Antibody replacements against pyridoxamine 5'-phosphate oxidase

The target is a pyridoxamine 5'-phosphate oxidase from Actinomycetota. Its site combines strands and short helices with a glycine-rich loop and a loop of prolines and acidic residues.

Target sequence: MSIPVSVVDVPTRLEEYGTAAFLVTVSPDGTPKVVHVAVVWEAGAATFRCAPGSGTLRNLGGVTRATDGPDATAGSGAGLGPATLIFPGPDVDTHSWLVDTTGQVHPDDPELALLAYESGVLHRPASGEQVHC

Starting antibody Fv: VH: DVQLQESGPSLVKPSQTLSLTCSVTGDSKFILFWSWIRKFPGNRLEYMGYVDKTGKTYYNPSLKSRISITRDTSKNQYYLDLNSVTTEDTATYYCANVNTEYWGQGTLVTVSA VL: DIVLTQSPATLSVTPGNSVSLSCRASQSVSEFLHWYQQKSHESPRLLIKFASDRLSGIPSRFSGSGSGTDFTLSINSVETEDFGMYFCQQFKSSPSTFGGGTKLEIK

This is the structural model for those sequences.
């Protein structure tokens, strides 16, 4: 079951879940990369800021590592990469906070990522009962 | 897809203000930074500065007292003002996103008496 | 400001041959360097990000290498559409700066 989380609710959810999250990005060949980051929320820009490491920064740069052939894919065309933050809940019966973002490298510090808030949901595993479908 | 288009005068007199507009079309809502870059005669490129979506700016220190970069989000436009120009400001001016995958076509501005 | 020195200033090549273009930084920029192509009457086109990451749609004959202060753009088997200017850009330190360019021309 998914409960929407709007951008105005982000400070409340950060108090609830903390600032540590898993960050998922996608390489040019479609391979997911997952890292653990600490985020800072910048309310005026509706962005998270973090320092995720070079592999993730390359994915967020919207870079497609083209090969010889038509199968190279870009994450985006504007130096942007899709990225998902996962703020896990403490156990199976509680919601985790999932945040879809569009990421890019900070223009003044290329070791920092900026993750623009796109959408967020609170999501929990389905119970063992079949009534939820 | 994002497209950028520069517009403004092609001739400016010394001591005047050079003012250019960058018009952006396409889906740009998640792009956080927009920049101006210029290319001088002789092929030298200079990164001039940027504005972010909150209106915060960065300016190259070489230009800091003369440059202003602003935006109008309702028009999806970004503006360059360069004050007190001299003939050394003659260049082709480009708007671009800060990660520089998207560039406008450029506009030549000549500063001449 | 970090100075990027590109060499040679002009490189004459017969199509089919391979070339290497050099970009040297006045201090380390790690891997935070981009390569651009600019043909006559066109805007710059980003080829390589982060010293070695080729963008989608860029032919595989283009490759970038290096880190720190010494960077190379290689073009294997140059084609006639490859002639034009090539620039490097560092984005390690503000202000971001560009090299003076290498003109690749037909021999």
């Amino acid at each position: 079951m998914s409960i929407p989380v709007s951008v105005v609710d982000v400070p409340t959810r950060l108090e609830e879940y903390g600032t540590a999250a898993f960050l998922v990005t996608v390489s040019p060949d479609g391979t997911p990369k997952v890292v653990h980051v600490a985020v800072v929320w910048e309310a005026g820009a509706a962005t998270f800021r973090c320092a995720p490491g070079s592999g993730t920064l390359r994915n967020l740069g919207g870079v497609t590592r083209a090969t010889d052939g038509p199968d190279a894919t870009a994450g985006s065309g504007a130096g942007l990469g899709p990225a998902t933050l996962i703020f896990p809940g403490p156990d199976v019966d509680t919601h985790s906070w999932l945040v879809d973002t569009t990421g890019q490298v900070h223009p003044d510090d290329p070791e920092l990522a900026l993750l623009a808030y796109e959408s967020g949901v609170l999501h929990r595993p389905a119970s063992g009962e079949q009534v939820h479908c | 897809d994002v497209q950028l288009q520069e517009s403004g005068p092609s001739l400016v007199k010394p001591s005047q203000t050079l003012s250019l507009t960058c018009s952006v079309t396409g889906d740009s809502k998640f792009i956080l930074f927009w920049s101006w870059i210029r290319k001088f005669p002789g092929n030298r490129l200079e990164y001039m500065g940027y504005v972010d979506k909150t209106g915060k700016t960065y300016y190259n220190p070489s230009l800091k007292s003369r440059i202003s970069i602003t935006r109008d989000t309702s028009k999806n436009q970004y503006y360059l003002d360069l004050n007190s120009v001299t003939t050394e400001d003659t260049a082709t001016y480009y708007c671009a996103n800060v990660n520089t995958e998207y560039w406008g076509q450029g506009t030549l501005v000549t500063v001449s008496a | 400001d970090i100075v990027l020195t590109q060499s040679p200033a002009t490189l004459s090549v017969t199509p089919g041959n391979s070339v290497s273009l050099s970009c040297r930084a006045s201090q380390s920029v790690s891997e935070f360097l981009h390569w651009y192509q600019q043909k006559s009457h066109e805007s710059p086109r980003l080829l390589i990000k982060f010293a070695s990451d080729r963008l989608s749609g860029i032919p595989s004959r283009f490759s970038g290498s290096g880190s720190g202060t010494d960077f190379t753009l290689s073009i294997n088997s140059v084609e006639t559409e490859d002639f034009g200017m090539y620039f490097c850009q560092q984005f390690k330190s503000s202000p971001s700066t560009f090299g003076g360019g290498t003109k690749l021309e037909i021999k």

Every structure and binding outcome here is computed, not measured. H: and L: mark the antibody's heavy and light chains, and residues without a prefix belong to the target. Numbering is sequential along each chain. Each variant is built on and compared with the current lead, initially the starting design.

1. Q: What do H:V98Q and L:D53L do? A: Predicted affinity falls sharply, and neither is kept. In the starting design, H:V98 rests against P107 and L:D53 forms a salt bridge with R58. The replacements make the former polar and the latter hydrophobic, but the variant has no reliably modelled placement, so its contacts cannot explain the loss.

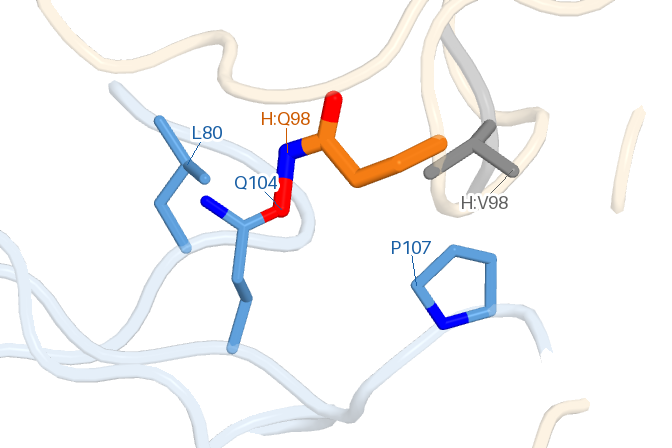
H:V98Q near L80, Q104 and P107, with the old side chain gray, the new one orange and target residues blue. Throughout, dashed lines are the polar contacts of just the one model drawn; only those that persist from model to model count as bonds in the text.

2. Q: How does a variant with H:K29F, H:E101P and L:K92R fare? A: Computed binding goes up, making it the current lead. H:K29 has no stable partner, whereas the phenylalanine lies against T102, A116, Y117 and E118. H:P101 trades a hydrogen bond to the G79 backbone for contact with A78, and L:R92 loses the lysine's salt bridge with E111. Covering the strand surface with a ring plausibly helps, but the antibody also shifts, and no replacement is tested alone.

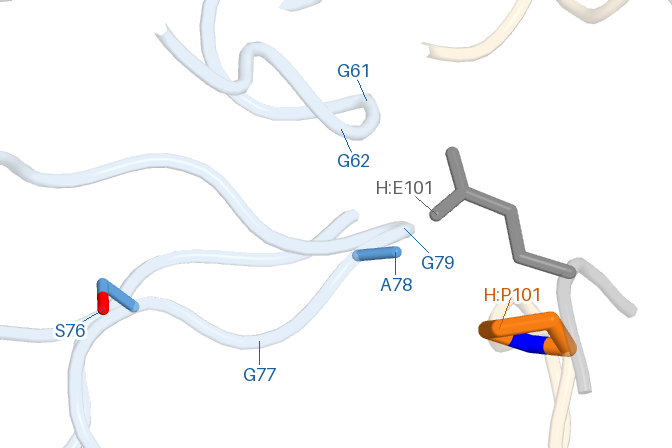
H:E101P beside target residues S76, G77, A78 and G79.

3. Q: What follows from L:E31M, L:D53H and L:S94T? A: The predicted loss is large, so the current lead stays. The replacements remove the acidic groups paired with R58 and add a methyl to the serine that hydrogen-bonds to D108. With no trustworthy arrangement for the new complex, the cause remains open.

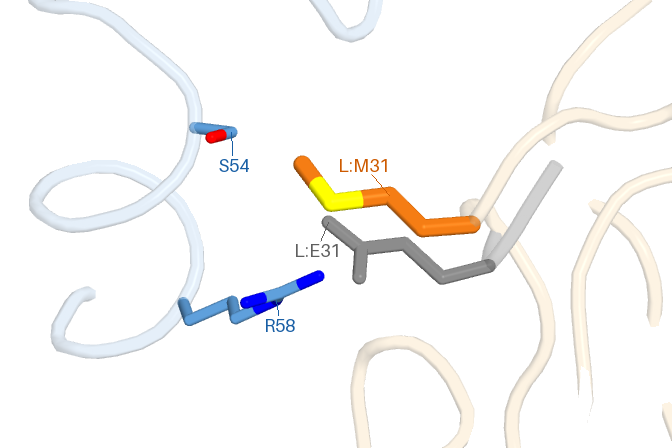
L:E31M with target residues S54 and R58.

4. Q: What happens with L:K49R and L:S96T? A: Predicted binding is improved, and both carry forward. L:K49 simply lies against G61, while arginine keeps that contact and hydrogen-bonds to the backbone of R58 and L60. Its broad guanidinium group can reach several carbonyls at once. This is the likelier source of the gain, since neither L:S96 nor L:T96 steadily meets the target.

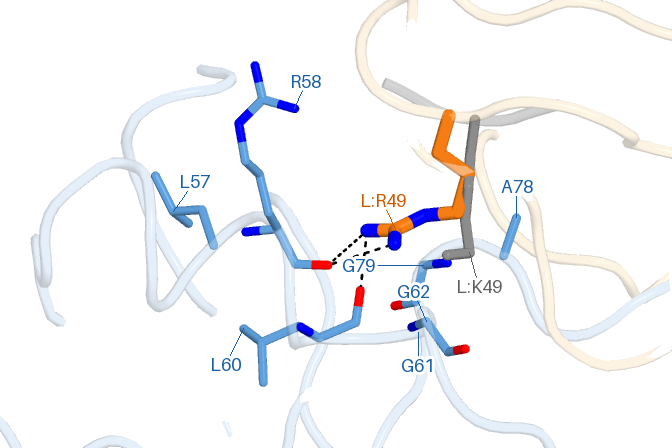
L:K49R among target residues R58, L60, G61 and A78.

5. Q: What is the effect of H:Y58K with L:L55V? A: Predicted affinity rises, and this variant becomes the current lead. H:Y58 only grazes D108, but lysine settles against it and forms a salt bridge. L:V55, like the leucine before it, merely brushes A78. Charge pairing with the acidic loop is the probable explanation, although the replacements are not separated.

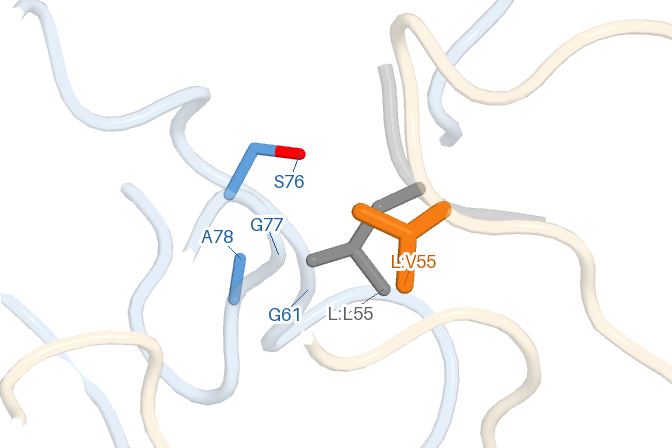
L:L55V near target residues G61, G77 and A78.

6. Q: How do H:F29A and L:F50N affect the design? A: Computed binding goes down, and both are dropped. Alanine gives up the ring's contacts with T102, A116, Y117 and E118. L:F50 lies against L57, R58 and V105, whereas asparagine only skims R58, and neighbouring L:R49 loses its hydrogen bonds to the target backbone. The removal of either ring could be responsible.

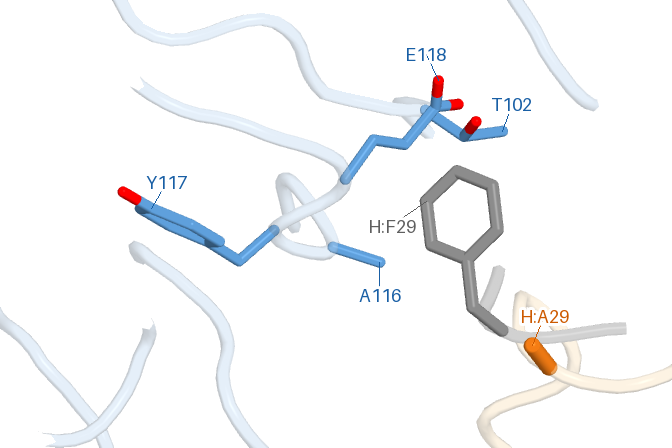
H:F29A with target residues T102, A116, Y117 and E118.

7. Q: What about H:N97S together with L:F50Q? A: The pair is predicted to impair binding and is not kept. H:S97 loses a faint contact with Q104. L:Q50 retains contact and a backbone hydrogen bond with R58 but leaves L57 and V105, while L:R49 lets go of L60. A polar amide probably covers this hydrophobic patch less well than a ring.

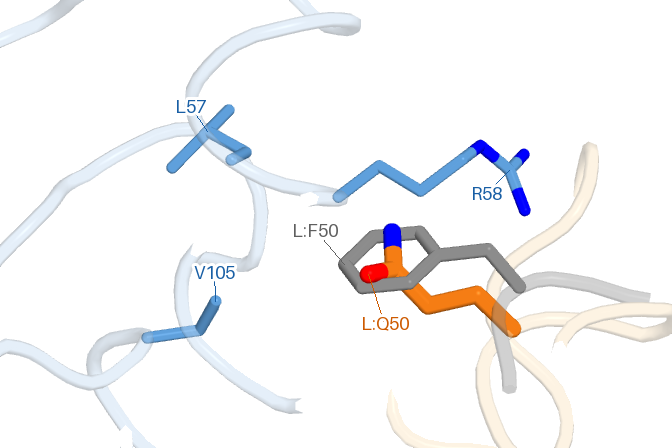
L:F50Q beside target residues L57, R58 and V105.

8. Q: Where do H:N99R and L:R49K take the design? A: Predicted binding is greatly reduced, so the current lead stands. H:N99 has only glancing contacts, while arginine there hydrogen-bonds to the backbone of H106 and P107. However, L:K49 keeps the bond to R58 without that to L60, and H:F29 slips off T102 and A116. The new bonds apparently fail to offset disruption elsewhere.

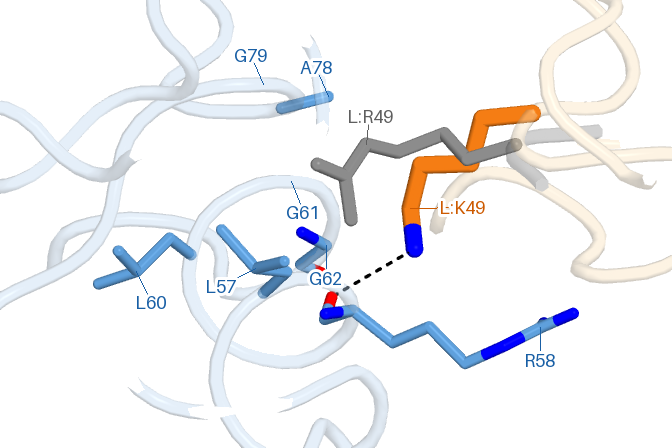
L:R49K near target residues R58, L60, G61 and G62.

9. Q: What comes of H:T100S, L:F50V and L:V55I? A: Predicted affinity falls, and none is retained. H:S100 still meets L80, and L:I55 sits more firmly against A78 than valine does. L:V50 holds R58 but no longer reaches L57 or V105. That suggests hydrophobic character is insufficient here without the reach of phenylalanine, though the other replacements may contribute.

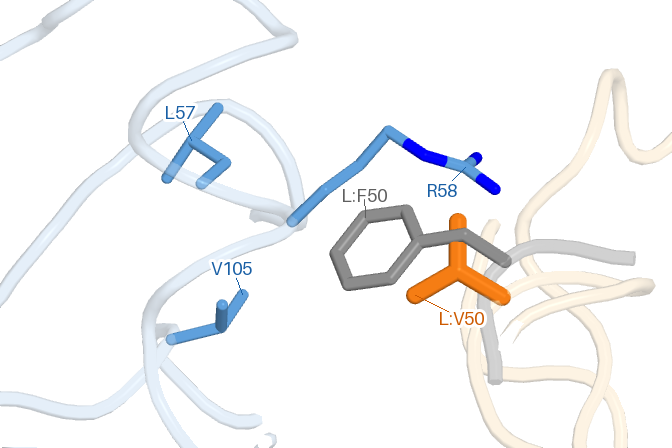
L:F50V with target residues L57, R58 and V105.

10. Q: How does the combination H:F29I, H:T54S and L:R49K perform? A: It brings a predicted loss and is set aside. H:I29, although hydrophobic, keeps none of the ring's strand contacts. H:S54 lacks the threonine methyl and retains G44 but loses A45. L:K49 again misses the L60 backbone. Each replacement removes something, so the cost may be shared.

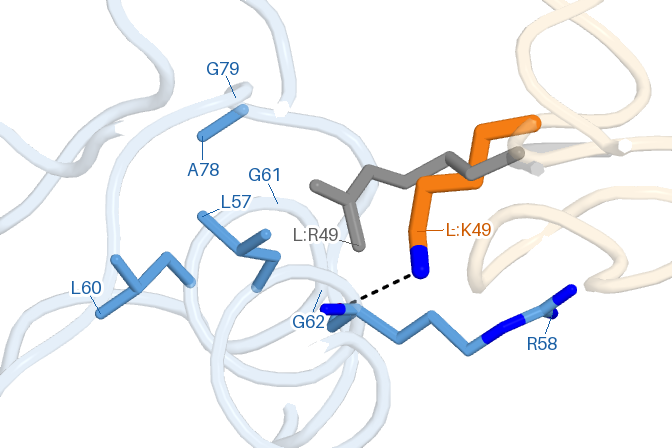
L:R49K beside target residues L57, R58, L60 and G61.

11. Q: What do H:F29Q, H:K53W and L:R49L produce? A: Computed binding goes down steeply, and the current lead remains. H:Q29 loses the strand surface, and L:L49 touches G61 but cannot supply arginine's side-chain hydrogen bonds. H:W53 adds L114 to the existing A45 contact, yet adjacent H:T54 loses G44 and A45, perhaps through crowding. Elsewhere, H:D27 pairs with R65, while H:D1 approaches the like-charged D68.

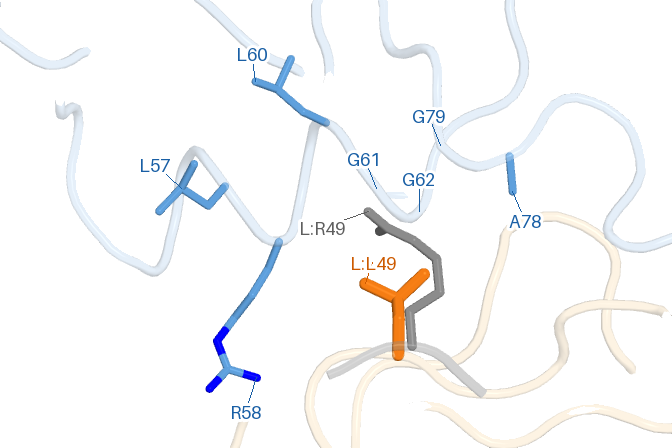
L:R49L among target residues R58, L60, G61 and G62.

12. Q: What results from H:F30D, H:F33D and H:N99F? A: Predicted affinity falls a long way, and the variant is discarded. H:D30 loses the phenylalanine's contacts with L80 and T102 and its backbone hydrogen bond to Q104. H:D33 keeps P107 and bonds to Q104 but leaves L114. H:F99 replaces glancing contacts with firmer ones at V105 and P107. The antibody shifts, and H:F29 loses most of its footing. Placing charges against this largely nonpolar surface is a likely cost.

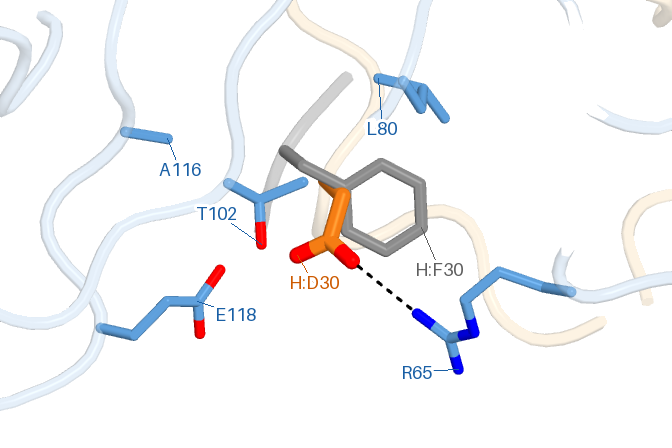
H:F30D near target residues R65, L80, T102 and E118.

13. Q: How does the design respond to H:F29S, H:K58Y and L:R49K? A: Predicted binding is reduced, so none carries forward. H:S29 leaves the strands and only brushes R65. H:Y58 gives up the D108 salt bridge, and L:K49 bonds to the backbone of R58 and G61 instead of R58 and L60. This fits the earlier results at these positions without showing which matters most.

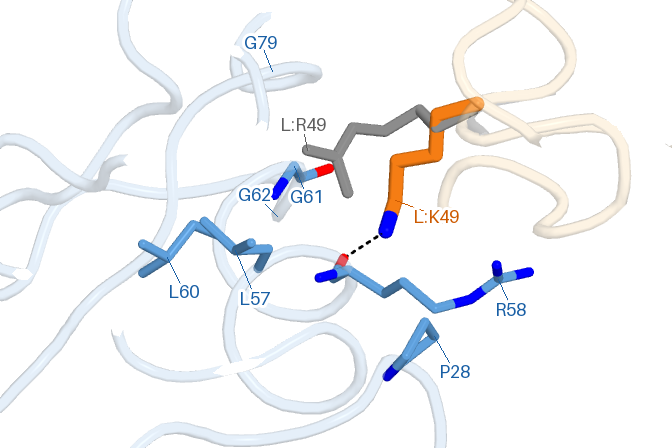
L:R49K with target residues P28, R58, L60 and G61.

14. Q: What changes with H:Y102D and L:D53Q? A: The result is a predicted gain, and both are kept. H:D102 exchanges the tyrosine's contact with L80 for a hydrogen bond to S76. L:Q53 replaces the R58 salt bridge with a hydrogen bond to that residue's backbone, so this charge pair appears dispensable here. H:N99 also gains hydrogen bonds to Q104 and the V105 backbone, while H:F29 loses T102. The benefit may come from this wider polar rearrangement.

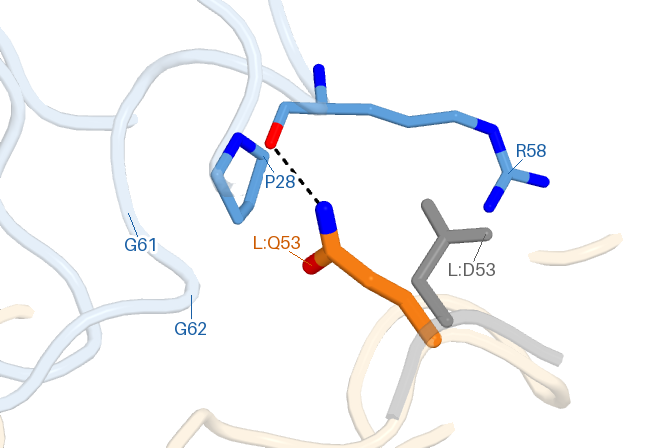
L:D53Q near target residues P28, R58, G61 and G62.

Variant 14 is the best design overall, with predicted binding far above that of the start. It carries H:K29F, H:Y58K, H:E101P, H:Y102D, L:K49R, L:D53Q, L:L55V, L:K92R and L:S96T.

Final sequences: VH: DVQLQESGPSLVKPSQTLSLTCSVTGDSFFILFWSWIRKFPGNRLEYMGYVDKTGKTKYNPSLKSRISITRDTSKNQYYLDLNSVTTEDTATYYCANVNTPDWGQGTLVTVSA VL: DIVLTQSPATLSVTPGNSVSLSCRASQSVSEFLHWYQQKSHESPRLLIRFASQRVSGIPSRFSGSGSGTDFTLSINSVETEDFGMYFCQQFRSSPTTFGGGTKLEIK

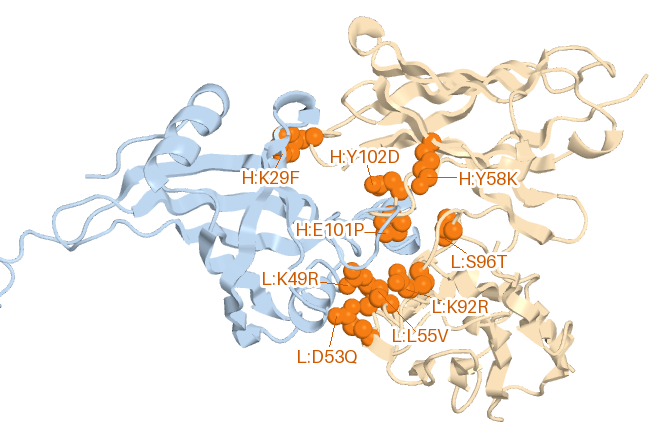
The whole final complex, with the target pale blue, the binder pale orange and side chains that differ from the start as orange spheres.

Because the replacements all come in groups, the preferences of this target are inferences. The predictions favor a hydrophobic, largely aromatic first heavy-chain loop: H:F29 against A116 and E118, H:F30 against L80 and T102, and H:L32 and H:F33 around L114. On the light chain, they favor the ring of L:F50 beside L57 and R58, with arginine at L:49 bonding to the target backbone.

Polar groups complete the modelled interface. D108 takes a positive partner in H:K58 and hydrogen bonds from H:Y50 and L:S94, while R58 pairs with acidic L:E31 and bonds through its backbone to neutral L:Q53. H:N99 bonds to Q104 and V105, and the compact H:T100, H:P101 and H:D102 follow the glycine-rich loop.

The predictions disfavor smaller or polar substitutes for H:F29 and L:F50, lysine or leucine in place of L:R49, and acidic residues together at H:30 and H:33. They also disfavor combinations that add bulk at H:53 or H:99 while giving up established contacts.